The binder, a nanobody, covers a patch of a TetR family transcriptional regulator from the Terrabacteria group that is formed by two helical stretches and the loop following the second. All structures here are modeled, and every verdict on binding is a prediction drawn from scoring the modeled interface, with nothing measured.

Target sequence: MTRTRDDDRRERLSAATWTVLARDGVSGLTLRAVAAEAGCTTGLVLHAFADKRALLLHARELLHSRGTSHADALDDGTRGPADVLRLFLLRSVDAGPGEDDGTDRNEDARVWLGFLAASLSDPVLAERHRQGNHAFLGRCAALIGRALPELGERECEERALALSATVEGLNTLSTADPDRYDRRVRRSAVDGAIRTALAPRP

Starting nanobody: EVQLVESGGGLVQAGESLRLSCAASGSLTGVLTMGWYRQPPGKQREGVAAITSGDETRYAESVKGRFAISKANAKNTVYLQMNSLRPEDTAVYYCKVVKLFTSYWGQGTQVTVSS

Co-folded model of the target and the binder:
Amino acid sequence: MTRTRDDDRRERLSAATWTVLARDGVSGLTLRAVAAEAGCTTGLVLHAFADKRALLLHARELLHSRGTSHADALDDGTRGPADVLRLFLLRSVDAGPGEDDGTDRNEDARVWLGFLAASLSDPVLAERHRQGNHAFLGRCAALIGRALPELGERECEERALALSATVEGLNTLSTADPDRYDRRVRRSAVDGAIRTALAPRP
Amino acid sequence: EVQLVESGGGLVQAGESLRLSCAASGSLTGVLTMGWYRQPPGKQREGVAAITSGDETRYAESVKGRFAISKANAKNTVYLQMNSLRPEDTAVYYCKVVKLFTSYWGQGTQVTVSS
């Protein structure tokens, strides 16, 4: 019935961690910034996260869990797998149909790029970042396989790789050059990639 | 952390109606979607209806026009109005809440529709 006090504290710290991450990026993520955001002492944050590396690994897990939760919200059993795939990929490039659009640019992409950059000099973070990216690929492959049951596992993975590369490329390009790669361009590119990925075999 | 309690299940005759309720408690910041799933006897769990934080609703094809999902944000409660019930609607019905970083399920409530 009752959640422990430790569970409540962890949820508060996770929310604060994401808020700092989204606002200040990976480089701005510190124990002190999280404490300020959570309204608690740095000692309490240090009790939960032994050092900055532990905090960064937790933050990377939040990015993964956020993506999983958004995908789960779309894959609610009332949509076909092709529709889920489309909405998932559009969401991943901040080009989905949505009531909240037009305020902020693709937070998750900026955060994702920050972790990619940090992973270049931190092998432990690189492994965690890689695991999250593999999970994204696996979800795409699973949705392709549900949409086209005749495809073998290897072919689903190959098509999923093309979709994943498209999403990553669009997020990289648009973060650096948002006027050139605006929401319409990103949506069109994703829709084109999906048409190819879900085409029947020749 | 979110706790979900379903109620309103029971035994009804084909053609009758039931209203399921799901009361959510705990930390509800960042809810993306609330919805209903069901598990018919001997079958896998399947989606029934969902409502987003922006009030967009969706339904499984088998229940469109008969079921309606709604929510009362002030009470942190989601409802499933089930009209024109059929024996194939017999199942354990589960509430699900998807938050930004995780998902939660209720314990389920049995709905039995006799012919």
């Amino acid at each position: 019935m009752t959640r422990t006090r430790d569970d409540d504290r962890r949820e508060r710290l996770s929310a604060a961690t994401w808020t700092v991450l989204a606002r200040d990026g990976v480089s701005g993520l510190t124990l002190r910034a999280v404490a300020a955001e959570a309204g608690c002492t740095t000692g309490l944050v240090l009790h939960a996260f032994a050092d900055k590396r532990a905090l960064l690994l937790h933050a990377r897990e939040l990015l993964h869990s956020r993506g999983t939760s958004h995908a789960d919200a779309l894959d609610d059993g009332t949509r076909g797998p092709a529709d889920v795939l489309r909405l998932f990929l559009l969401r991943s490039v901040d080009a989905g149909p949505g009531e909240d659009d037009g305020t902020d640019r693709n937070e998750d992409a900026r955060v994702w790029l920050g972790f990619l950059a940090a992973s270049l000099s931190d092998p432990v973070l690189a492994e965690r970042h890689r695991q999250g990216n593999h999970a994204f690929l696996g979800r795409c492959a699973a949705l392709i396989g549900r949409a086209l049951p005749e495809l073998g596992e290897r072919e689903c993975e190959e098509r999923a790789l093309a979709l994943s590369a498209t999403v990553e490329g669009l997020n990289t390009l648009s973060t650096a050059d948002p006027d050139r790669y605006d929401r319409r361009v990103r949506r069109s590119a994703v829709d084109g990639a999906i048409r190819t990925a879900l085409a029947p075999r020749p | 952390e979110v706790q979900l309690v379903e109620s309103g299940g029971g035994l009804v005759q084909a053609g009758e109606s039931l209203r399921l309720s799901c009361a959510a408690s705990g930390s509800l910041t960042g809810v993306l979607t609330m919805g209903w799933y069901r598990q018919p006897p001997g079958k896998q769990r399947e989606g029934v209806a969902a409502i987003t934080s922006g009030d967009e609703t969706r339904y499984a094809e088998s229940v469109k026009g008969r079921f309606a999902i709604s929510k009362a944000n002030a009470k942190n409660t989601v409802y499933l109005q089930m009209n024109s019930l059929r024996p194939e609607d017999t199942a354990v019905y589960y509430c699900k809440v998807v938050k930004l970083f995780t998902s939660y399920w209720g314990q389920g409530t049995q709905v039995t529709v006799s012919s």

Numbering is sequential along each chain and follows no antibody scheme. In the starting model, the binder's CDR3 backbone hydrogen-bonds to target S69, its K99 forms a salt bridge with target E11, and its R58 reaches the target loop at T78. Swaps are always in the binder. Each variant is built on and compared with the reference, the best design so far.

The first variant combines S27K in CDR1 with E56Y in CDR2. S27 hydrogen-bonds to target E11, while E56 has no stable partner. The variant ranks far lower than the reference and cannot be placed reliably on the target. Lysine might seem suited to a glutamate, but it may be too long to replace serine's hydrogen bond, and the tyrosine could equally be responsible.

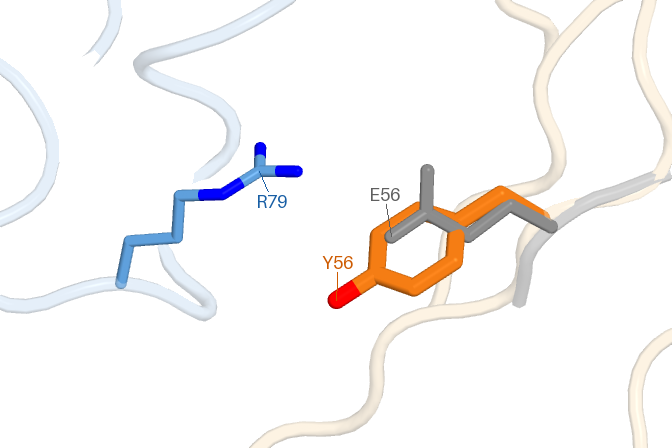
E56Y near target R79, overlaid on the reference pose, with the old side chain gray, the new one orange and target residues blue. Here and below, any dashes link polar atoms that lie close in one sampled model; the description keeps to bonds found in a majority of the models.

The next variant carries L32I in CDR1 and V98I in CDR3. L32 rests against target S69, H70 and A73, and V98 also meets target S69. This pair underperforms badly in silico, leaving the binding mode uncertain. Isoleucine branches closer to the backbone than leucine and is larger than valine, so either swap could disturb the fit against the helix.

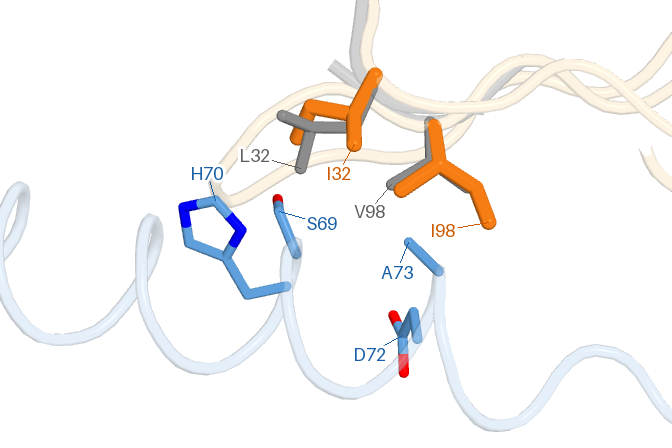
L32I and V98I on the reference pose, with target S69, H70, D72 and A73.

V98I, at the valine lying against target S69, is then paired with Y59H, at a CDR2 tyrosine that grazes target T78. The result is far inferior by the score. No dependable complex emerges, so contacts cannot explain the drop.

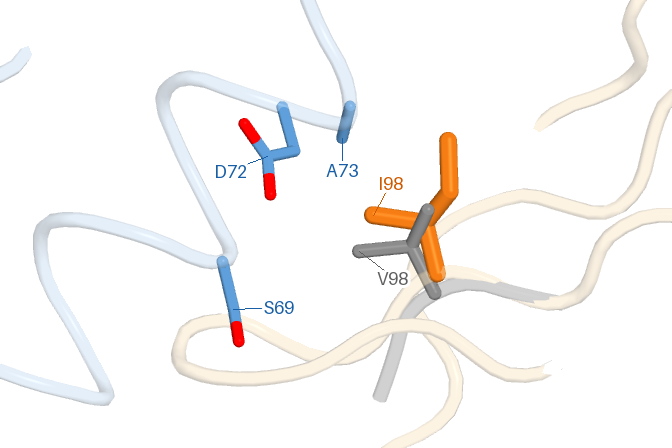
V98I on the reference pose, with target S69, D72 and A73.

T33S removes one methyl group from a CDR1 residue in marginal contact with target A73. The variant ranks far lower, and its placement is unresolved. So slight a contact does not account for so large an effect.

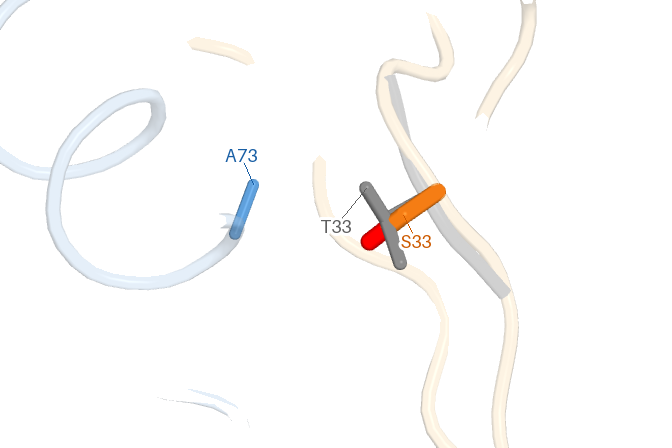
T33S on the reference pose, beside target A73.

L32T and Y59L alter the leucine that covers target S69, H70 and A73 and the tyrosine at the edge of target T78. Together they underperform by a wide margin in silico, with no trustworthy pose. A shorter, polar threonine may cover the helix less well, although its effect is not isolated.

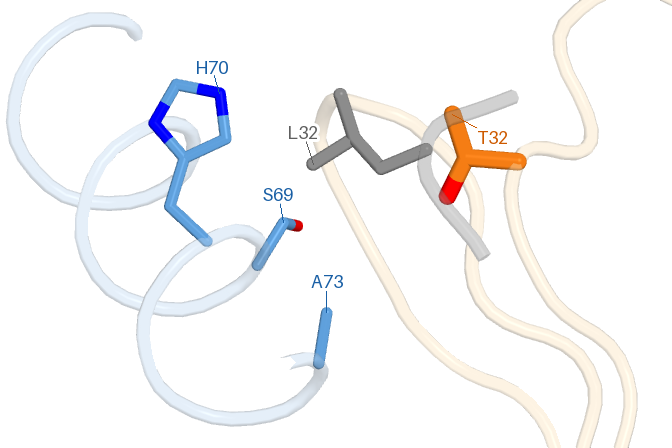
L32T with target S69, H70 and A73.

S53R puts a long, positive side chain at a CDR2 position with no persistent target contact. This variant ranks far higher and becomes the reference. R53 finds no steady partner either. Elsewhere, binder E1 gains packing against target D7 and binder R58 against target T78, while hydrogen bonds are lost from binder Y37 to the target D76 backbone and from the binder F101 backbone to target S69. These shifts do not clearly explain the gain. Longer-range attraction to the acidic stretch around target D101 is one possibility.

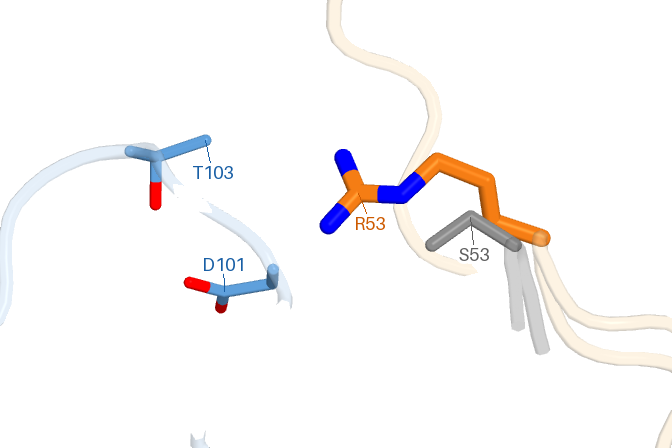
S53R with target D101 and T103.

With R53 carried forward, L32T is combined with T102S in CDR3. L32 lies on the helix around target H70, and T102 bonds through its backbone to target S69. By the score the variant is far inferior, and the model settles on no clear arrangement. Serine could in principle keep a backbone bond, which casts some suspicion on the loss of leucine.

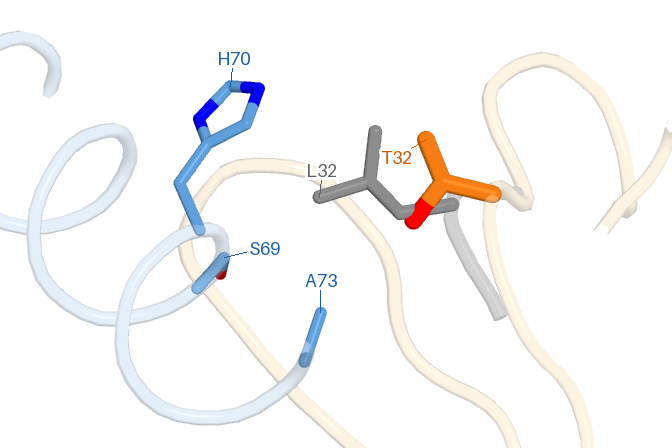
L32T on the reference pose, with target S69, H70 and A73.

L32A trims the same helix-facing leucine to a methyl group, and R53K exchanges the unpartnered arginine for lysine. The pair ranks far lower, without a reliable pose. Because the positive charge is retained, lost packing at position 32 is a plausible cause, but a specific need for arginine cannot be excluded.

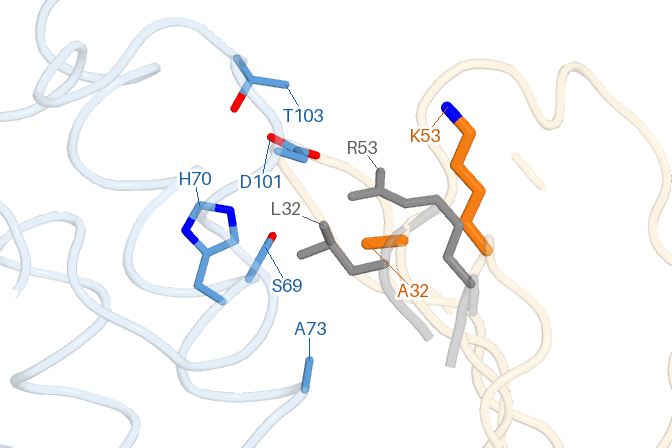
L32A and R53K with target S69, H70, A73, D101 and T103.

Two asparagines enter CDR3 through K96N and T102N. K96 only brushes target D72, and T102 makes its backbone bond to target S69. In silico the variant underperforms heavily, and its contacts cannot be assigned. Removing a positive charge near an aspartate may contribute, as may a change in loop shape.

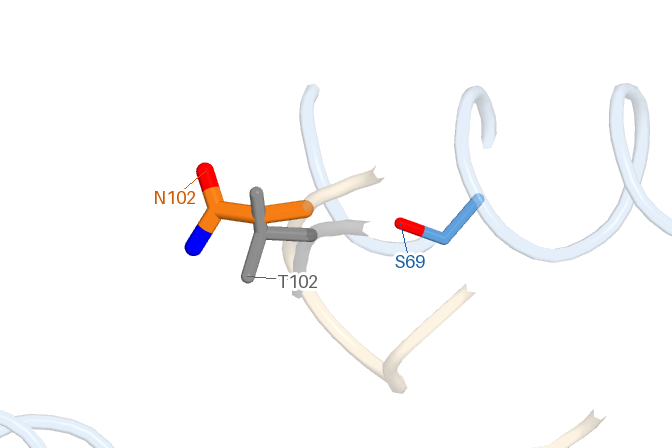
T102N beside target S69.

A50Y enlarges a CDR2 alanine that sits against target D76. This single swap is far inferior by the score and yields no convincing complex. The likely reason is steric, since a space that suits a methyl group may not admit an aromatic ring.

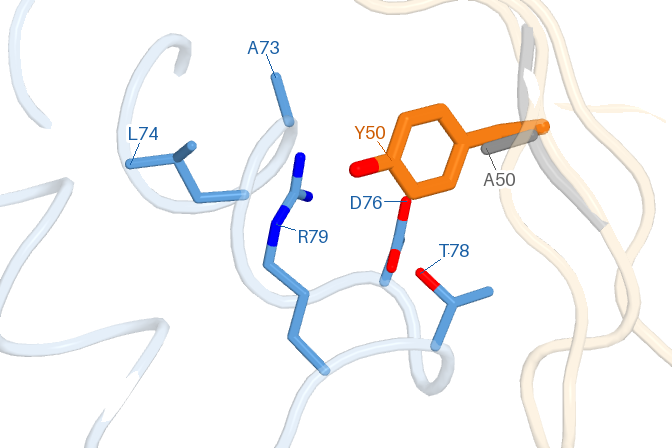
A50Y on the reference pose, with target A73, L74, D76, T78 and R79.

R58W comes with T102S. R58 hydrogen-bonds to both the backbone and side chain of target T78 and lies against T78 and the like-charged target R79, while the T102 backbone bonds to target S69. The variant ranks far lower, with its orientation in doubt. Tryptophan removes the charge repulsion but probably cannot reproduce arginine's flexible reach and hydrogen bonding. The share due to T102S is unknown.

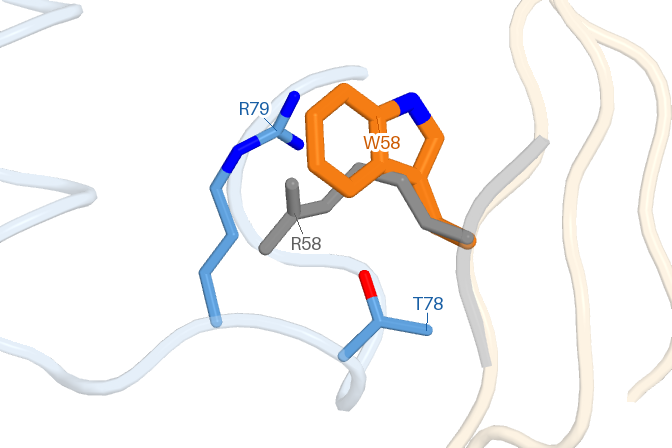
R58W on the reference pose, with target T78 and R79.

Y59W and F101R change two aromatic residues. Y59 skims target T78, whereas F101 in CDR3 nestles among target W18, L62, S65 and R66. The combination underperforms severely in silico and has no well-defined pose. Arginine would bring charge into a partly hydrophobic site beside target R66, a likely penalty, though the bulkier residue 59 may also matter.

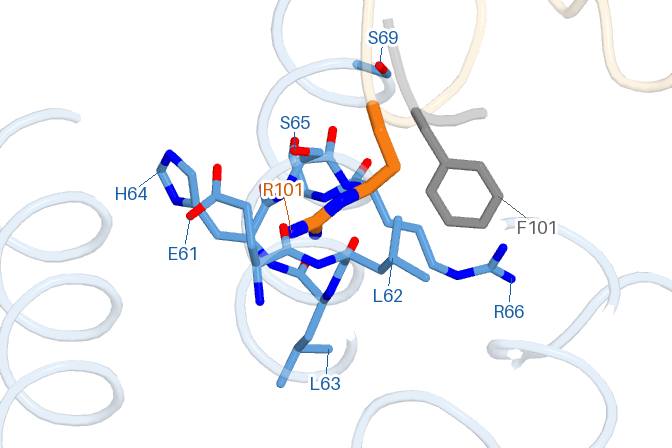
F101R on the reference pose, with target residues including L62, S65, R66 and S69.

R58N, on its own, shortens the residue that hydrogen-bonds to target T78 and leans on target R79. It ranks far lower, and the nanobody is no longer placed with confidence. Asparagine can form hydrogen bonds but presumably cannot reach the same partners, and relief from the neighboring positive charge does not appear to compensate.

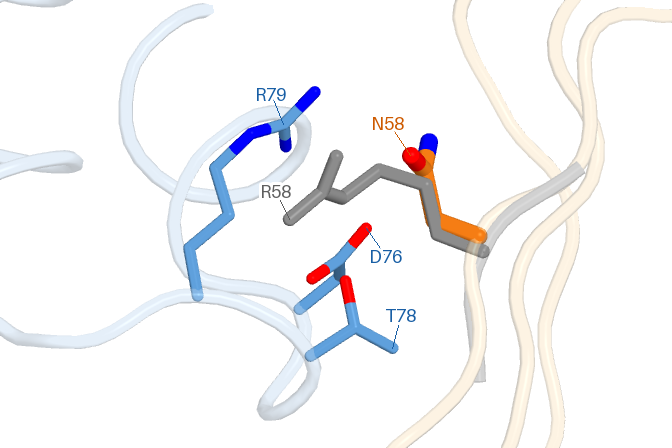
R58N with target D76, T78 and R79.

Y59H and V98I return, now in the presence of R53. In this reference Y59 lightly contacts target T78, and V98 rests on target S69 and A73. The variant is far superior by the score, and both swaps are carried forward. H59 remains marginal to target T78, while I98 keeps valine's contacts and adds target D72. Binder E1 loses its packing against target D7, as do binder L32 and T33 against target A73. The extra carbon of isoleucine may fill space along the helix, but neither swap is tested alone. The same pair ranks far lower on the starting design, which suggests that R53 supports a pose able to accommodate it.

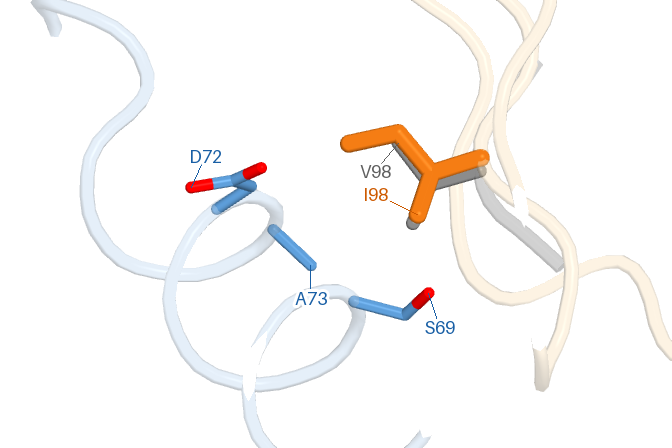
V98I with target S69, D72 and A73.

R53L and F101S are made on this new reference, where R53 just reaches target D101 and the binder's F101 lies against target W18, L62 and R66. The variant underperforms greatly in silico, with no credible placement. Serine would leave the hydrophobic patch largely uncovered and leucine would remove any attraction to the acidic stretch, so either swap could be responsible.

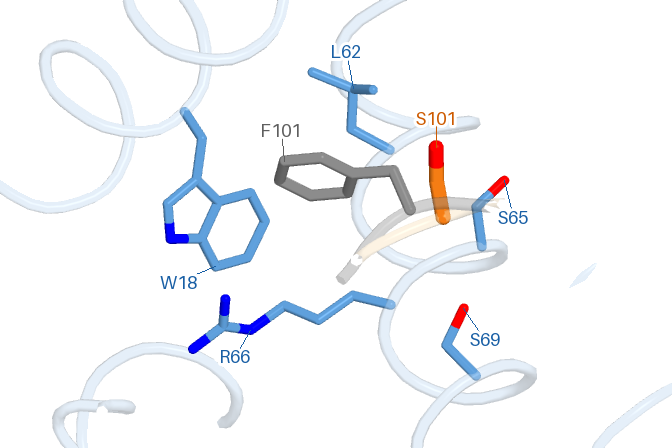
F101S on the reference pose, with target W18, L62, S65, R66 and S69.

R58N is next joined by T102K, changing the arginine bonded to target T78 and the threonine whose backbone bonds to target S69. The pair ranks far lower. Here the contacts can be read: N58 still touches target T78 but loses the hydrogen bonds and the contact with target R79, and K102 only grazes target S69. Added packing of binder Y37 on target D76 and binder F101 on target S65 does not make up the deficit. The pattern fits the idea that asparagine is too short at position 58.

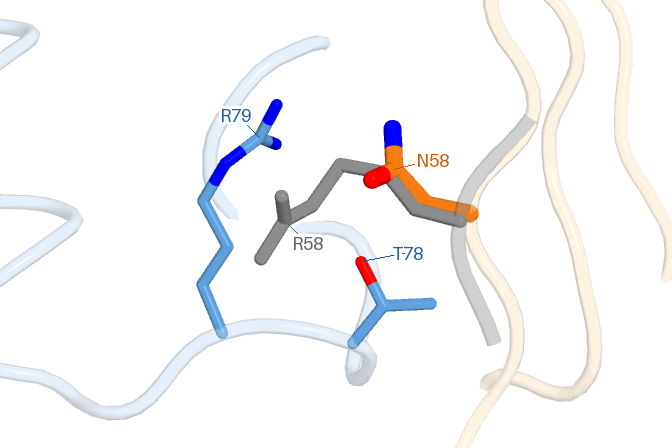
R58N with target T78 and R79.

T102K is then paired with T33S. T102 has its backbone bond to target S69, and T33 is in faint contact with target A73. This variant outperforms the reference in silico and replaces it. S33 stays at the margin of target A73, and K102 gives up the backbone bond for a glancing contact, so the contacts do not explain the gain. Added positive charge may suit a site with several acidic residues, but neither swap can be credited alone. The result points to R58N as the main liability in the preceding variant, and shows that T33S, costly on the starting design, is tolerated in this setting.

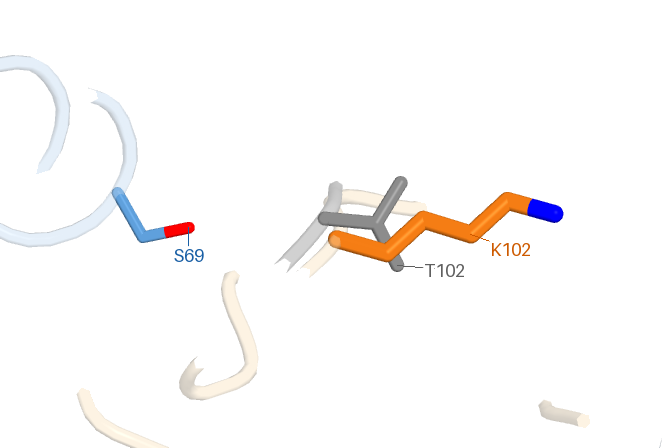
T102K beside target S69.

The best design overall carries T33S, S53R, Y59H, V98I and T102K. It ranks far higher than the start, and its interface is predicted with confidence.

Final nanobody: EVQLVESGGGLVQAGESLRLSCAASGSLTGVLSMGWYRQPPGKQREGVAAITRGDETRHAESVKGRFAISKANAKNTVYLQMNSLRPEDTAVYYCKVIKLFKSYWGQGTQVTVSS

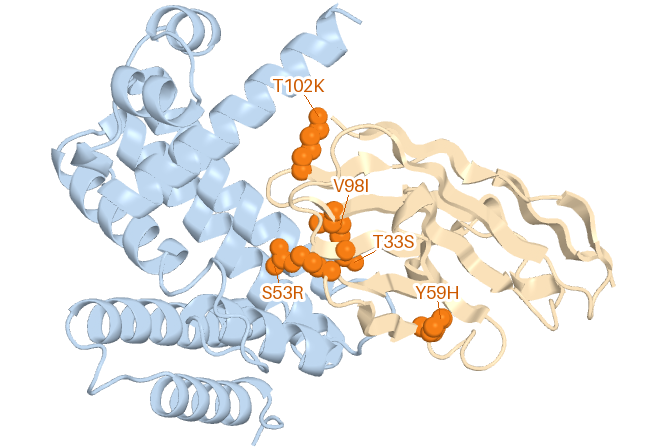
The whole final complex, with the target pale blue, the binder pale orange and side chains that differ from the start as orange spheres.

Against this target, the predictions favor a binder whose CDR3 lies along the helical face. That means an aromatic F101 against target W18, L62, S65 and R66, a positive K99 paired with target E11, and backbone hydrogen bonds from binder K99 and L100 to target S69. Aliphatic side chains cover the adjoining surface, with binder L32 on target S69 and H70 and binder I98 on target S69, D72 and A73. At the target loop, the models prefer a long hydrogen-bond donor, R58, for target T78, and a small A50 that joins binder Y37 against target D76. Arginine at binder position 53 is favored despite having little direct contact.

The changes to avoid are a bulky ring at binder position 50 and a short side chain at 58. Replacing L32 or F101 also looks unfavorable, although that evidence comes only from paired swaps. H59 with I98, and S33 with K102, are favored as pairs and only in designs that already carry R53, so their predicted benefit should not be assumed on another background.